# Changes to a minibinder against a GTP cyclohydrolase homolog

The target is the GTP cyclohydrolase 1 type 2 homolog from Chlamydia muridarum.

Target sequence: MNVADLLHVLNELLYPELFNDYGPNGLQVGDAQAPVRKIAVAVTADLATIEKAIACESNVLLVHHGLFWKGMPYPITGMLYQRMQRLIENNIQLIAYHLPLDAHPEVGNNWKVAKDLGWERLESFGSTKPSLGVKGVFPEIGIHDFVSQLSSYYQAPVLAKALGGKESISSAALISGGAYKEISEAKSQEVDCFITGNFDEPAWSLAHELAINFLAFGHTATEKVGPKALTQYLKQVGCDSVVFLDTENPF

Starting binder: MTEAERELREQLERVKDSIRFRQDYLRDNPDAPDILKHRTLFLSDGRRFRLTVEITRDGSRGRLEEL

All structures and binding outcomes here are computed predictions, with no experimental measurement behind them.

## D17M

Q: Binder Asp17, in the helix, rests on target Pro105 and forms a salt bridge with target Lys115. Could D17M give a tighter hold?

A: No, the predicted hold is far looser, and the starting design remains the reference. The mutant cannot be placed confidently, so its contacts are unknown. A hydrophobic side chain may be unsuitable beside the charged lysine.

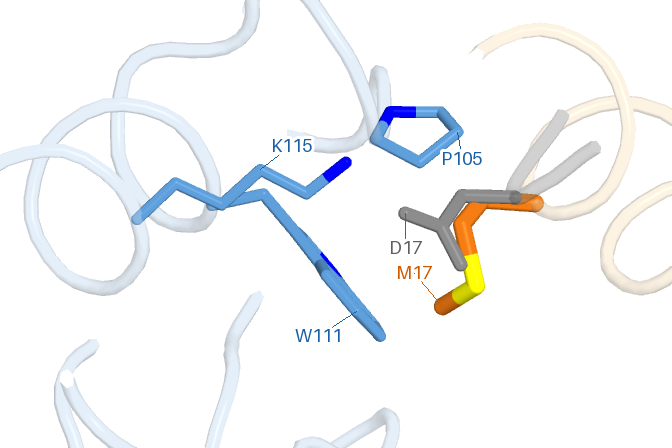
D17M with target Pro105, Trp111 and Lys115, showing the old side chain in gray, the new in orange and target residues in blue. In every panel, a dashed line is a polar contact in that particular model; the text counts only contacts that most of the models share.

## R22Y

Q: Arg22, in the binder's helix, lies against target Tyr15. Is the R22Y mutant going to bind worse?

A: No, it is predicted to bind far better and becomes the reference. Tyr22 meets target Leu18, a hydrophobic partner that probably favors a ring over a charge. Binder Arg20 gains a salt bridge with target Glu123, while binder Asp17 loses its bridge and binder Ser18 its hydrogen bond.

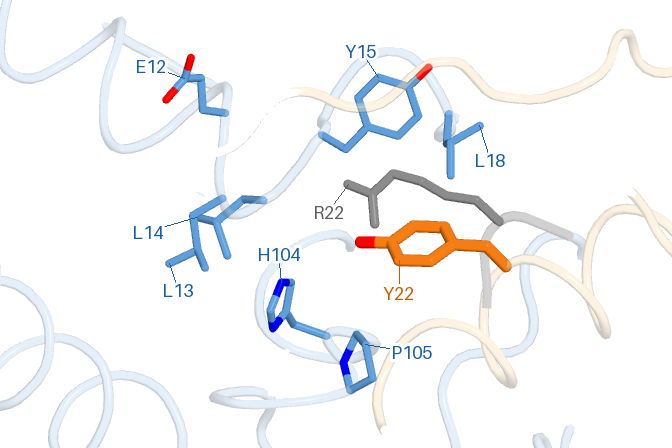
R22Y with target residues including Tyr15, Leu18 and Pro105.

## F42I

Q: Phe42, on the binder's first strand, covers target Val237. What happens to binding with F42I?

A: Predicted binding decreases, so Phe42 stays. Isoleucine only grazes target Gln236 and Val237, and binder Thr40 loses its hydrogen bonds to target Glu12. The larger ring may help seat this strand.

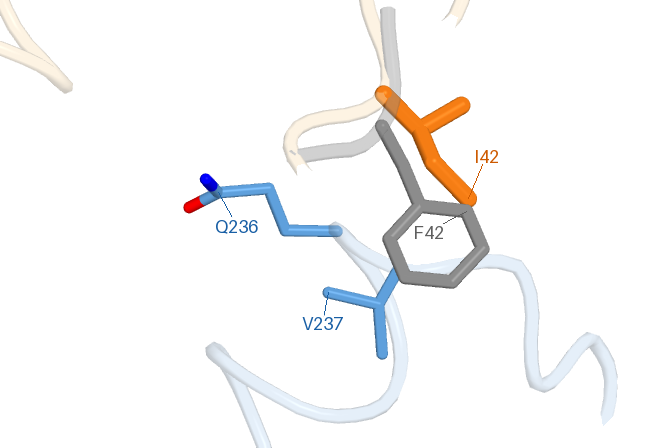
F42I beside target Gln236 and Val237.

## R14H

Q: Binder Arg14 reaches from the helix to lie along target Glu106. Does R14H impair binding?

A: Yes, modelled binding is impaired, and Arg14 is kept. His14 touches the same glutamate, and the binder's Asp17 salt bridge returns. A shorter, mostly neutral histidine probably complements the acid less well.

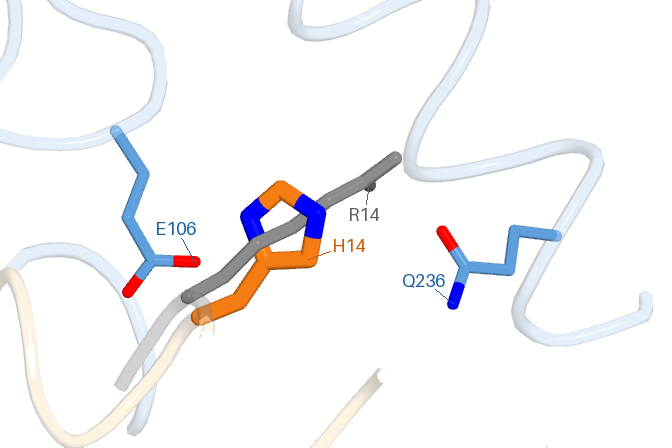
R14H near target Glu106 and Gln236.

## K37Y

Q: Lys37, on the binder's first strand, hydrogen-bonds to the backbone of target Glu12 and Leu13. Were the binder to carry K37Y, how would it fare?

A: Likely better, by prediction, and the reference now carries R22Y+K37Y. Tyr37 only brushes those residues, which hardly explains the gain. The benefit may be indirect: binder Asp17 and Ser18 recover their polar links to target Lys115 and Glu106, although the binder's Arg20 bridge disappears.

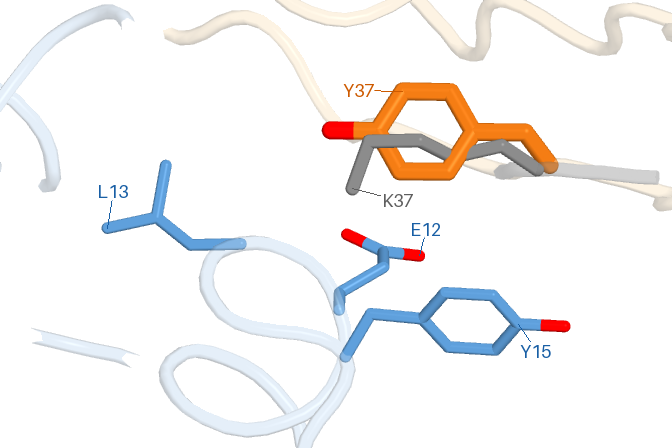
K37Y with target Glu12, Leu13 and Tyr15.

## Q11E

Q: Gln11, in the binder's helix, hydrogen-bonds to target Gln236. Is Q11E tolerated without loss of affinity?

A: No, predicted affinity falls sharply, and Gln11 stays. Glu11 still makes a hydrogen bond there, so the contacts leave the loss unexplained. The added negative charge may be unfavorable.

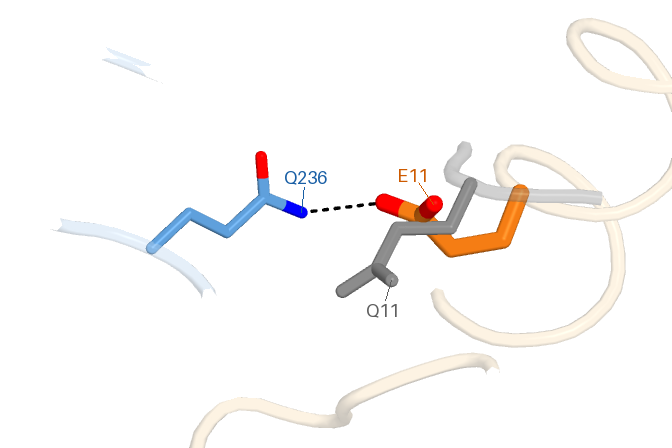
Q11E beside target Gln236.

## R47E

Q: Arg47, on the binder's second strand, has no lasting contact with the target. Could R47E tighten the hold?

A: No, the computed hold stays similar, and the reference is unchanged. Glu47 is equally disengaged, probably why reversing the charge matters little.

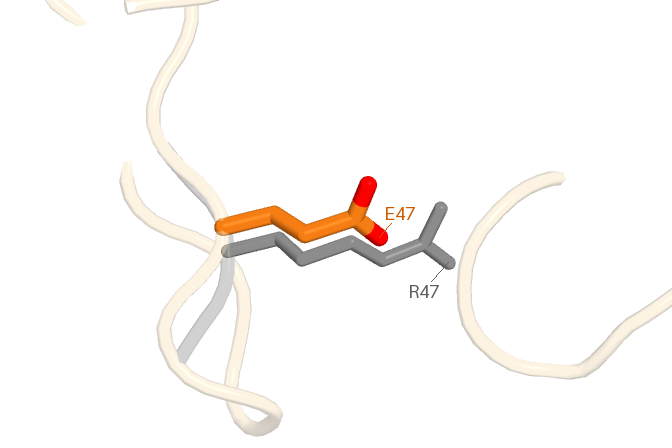
R47E, with no target residue near enough to draw.

## S18P

Q: Binder Ser18 hydrogen-bonds from the helix to target Glu106. Will the S18P mutant bind worse?

A: Yes, it is predicted to bind worse and is set aside. Pro18 leans on target Pro105 without the hydrogen bond, and a new salt bridge from binder Arg14 to target Glu106 does not compensate. Proline lacks both a hydroxyl and a backbone NH, so it may also strain the helix.

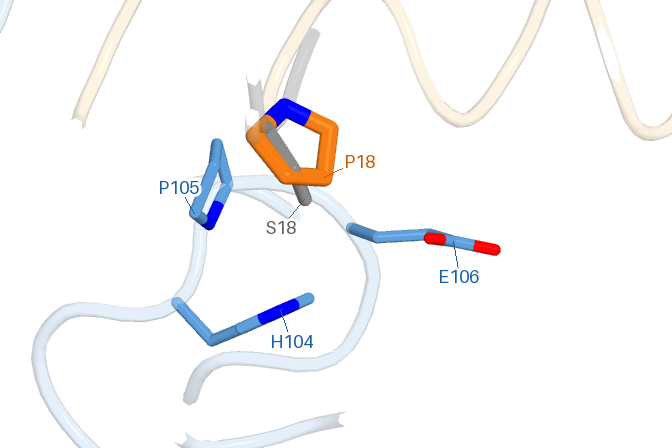
S18P with target His104, Pro105 and Glu106.

## Q11L+R14W+F21L

Q: Binder Gln11 and Arg14 meet target Gln236 and Glu106 respectively, while binder Phe21 spans target Ala103, Pro105 and Pro130. What happens with Q11L+R14W+F21L?

A: Predicted binding decreases greatly, and none of these changes is kept. Leu11 has no stable partner, Trp14 skims target Glu106 and Lys115, and Leu21 reaches only target Pro105. The binder's Thr40 hydrogen bonds also vanish. Lost polar links and thinner packing could both contribute.

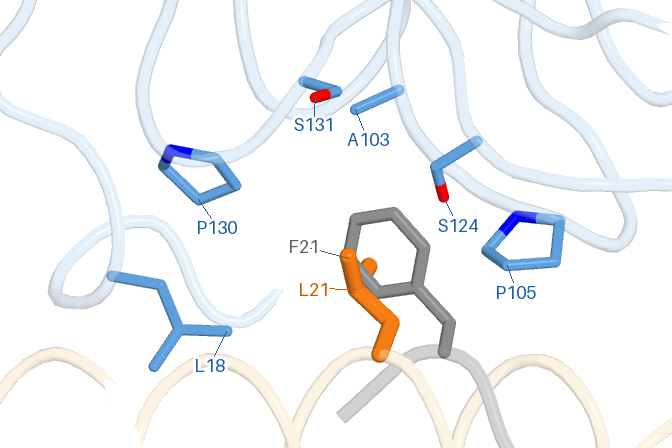
F21L among target residues including Ala103, Pro105 and Pro130.

## R39W

Q: Arg39, on the binder's first strand, touches target Leu13 and forms a salt bridge with target Glu106. Does R39W impair binding?

A: Yes, predicted binding is severely impaired, so Arg39 remains. Trp39 spreads across target Leu13, Glu106, Val107 and Tyr233 but cannot form a salt bridge, and the binder's Asp17 bridge breaks too. Charge pairing seems worth more here than broader contact.

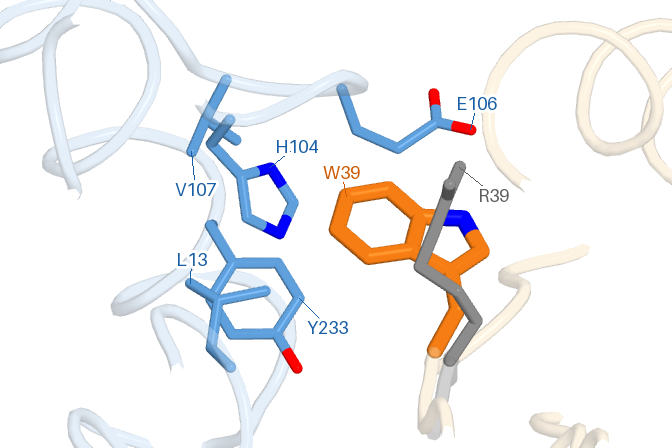
R39W near target Leu13, Glu106, Val107 and Tyr233, with the old binder overlaid on the new pose.

## V15H+R39H+T40R

Q: Binder Val15 grazes target Glu106, binder Arg39 pairs with that acid, and binder Thr40 hydrogen-bonds to target Glu12 through backbone and side chain. How would V15H+R39H+T40R fare?

A: Far worse than the reference, by prediction, so it is dropped. His15 hydrogen-bonds to target Glu106, His39 touches it without a salt bridge, and Arg40 trades the Glu12 bonds for contact with target Tyr233. Losing the strand's polar anchors is a plausible cause, though no change is isolated.

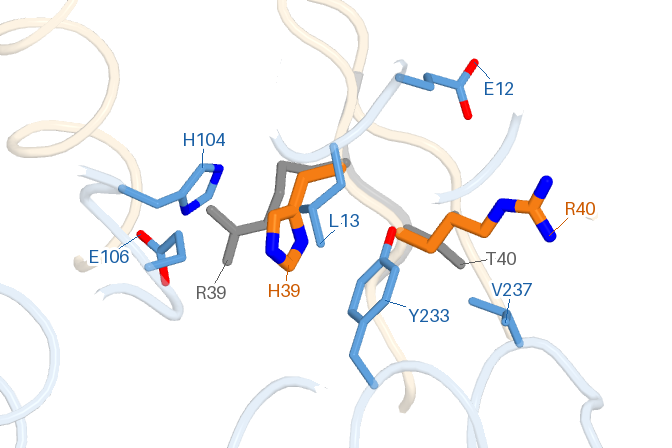
R39H+T40R near target Glu12, Glu106 and Tyr233, with the old binder overlaid on the new pose.

## Q11N

Q: Binder Gln11 offers its amide to target Gln236. Is Q11N tolerated without loss of affinity?

A: No, computed affinity drops, and glutamine is retained. Asn11 makes no persistent contact, suggesting that an amide one carbon shorter cannot span the gap.

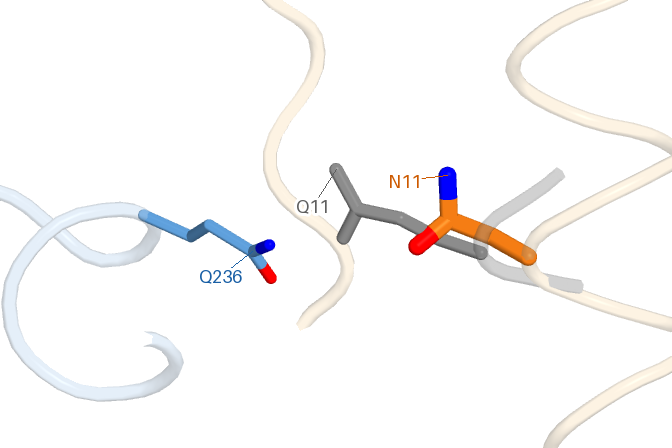
Q11N with target Gln236.

## V15T

Q: Val15, in the binder's helix, lightly touches target Glu106. Could V15T give a tighter hold?

A: No, the expected hold is looser, so Val15 stays. Thr15 swaps a methyl for a hydroxyl but makes the same glancing contact, leaving the loss unexplained.

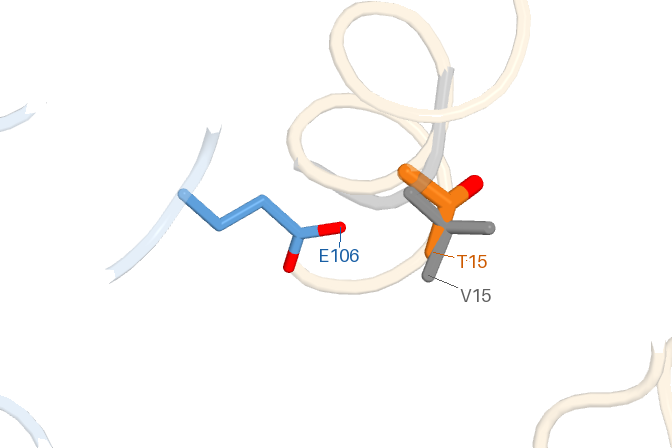
V15T beside target Glu106.

## F21M+Y37W+F42M

Q: Binder Phe21 covers target Ala103, Pro105 and Pro130, binder Tyr37 brushes target Glu12 and Leu13, and binder Phe42 rests on target Val237. Is F21M+Y37W+F42M going to bind worse?

A: Yes, modelled binding is worse, and the reference stands. Met21 retains only target Pro105, Trp37 hydrogen-bonds to the target's Glu12 backbone, and Met42 keeps its partner. Reduced coverage at position 21 may matter, but the effects cannot be separated.

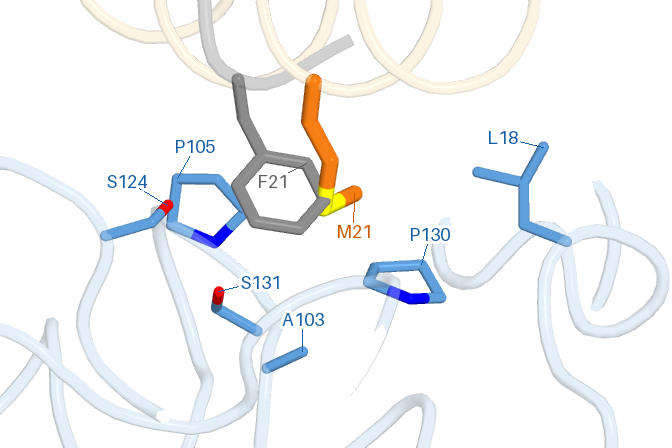
F21M among target residues including Ala103, Pro105 and Pro130.

## S18T+Y22F+S60Y

Q: Binder Ser18 hydrogen-bonds to target Glu106, binder Tyr22 lies against target Tyr15 and Leu18, and Ser60, on the binder's third strand, has no regular target partner. What does S18T+Y22F+S60Y do to binding?

A: Predicted binding increases, and all three changes join the reference. Thr18 and Phe22 preserve those contacts, while Tyr60 remains uninvolved. Binder Phe21 gains target Leu18, and binder Tyr37 hydrogen-bonds to the target's Glu12 backbone. The fit may be snugger, but no single change can be credited.

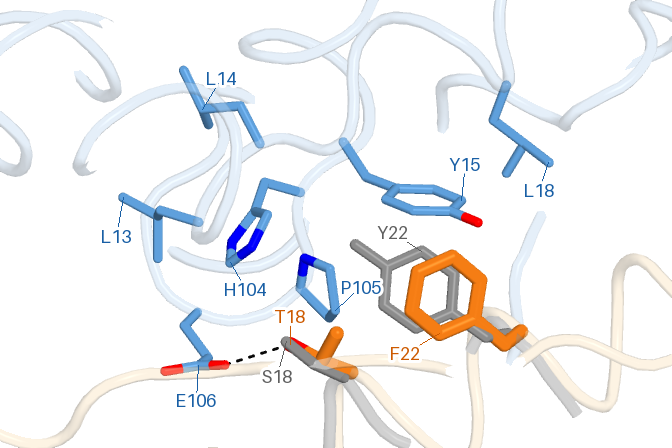
S18T+Y22F with target residues including Tyr15, Leu18 and Glu106.

## D17R

Q: Binder Asp17 sits against target Pro105 and pairs with target Lys115. Does D17R impair binding?

A: No, predicted binding is about the same, and the reference keeps Asp17. Arg17 touches both residues and hydrogen-bonds to the target's Pro105 backbone, perhaps offsetting repulsion from the lysine. The salt bridge itself appears dispensable.

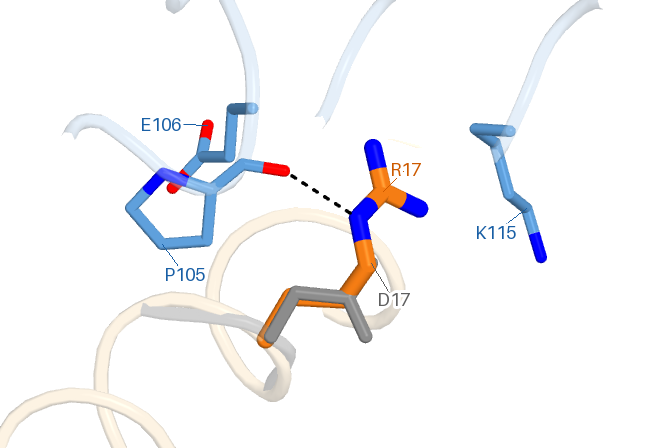
D17R with target Pro105, Glu106 and Lys115.

## What this target wants

The best design carries S18T+R22F+K37Y+S60Y. It has a confidently modelled interface and is predicted to bind far better than the start.

Final binder: MTEAERELREQLERVKDTIRFFQDYLRDNPDAPDILYHRTLFLSDGRRFRLTVEITRDGYRGRLEEL

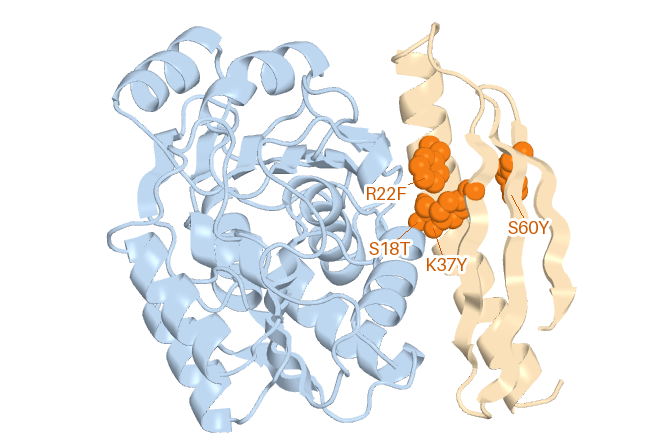
The final complex, with the target pale blue, the binder pale orange and side chains that differ from the start as orange spheres.

On the binder's helix, the predictions favor aromatic rings at 21 and 22, which join binder Tyr25 over target Tyr15, Leu18, Pro105 and Pro130. They also favor glutamine at 11 for target Gln236, and arginine at 14, valine at 15 and a small hydroxyl side chain at 18 around target Glu106. Position 17 accepts aspartate or arginine.

On the first strand, they favor binder Tyr37 and Thr40 at target Glu12, binder Arg39 paired with target Glu106, and binder Phe42 over target Val237.

The predictions argue against methionine at 17, proline at 18, a shorter or acidic residue at 11, isoleucine at 42, and trading the charge at 39 for bulk.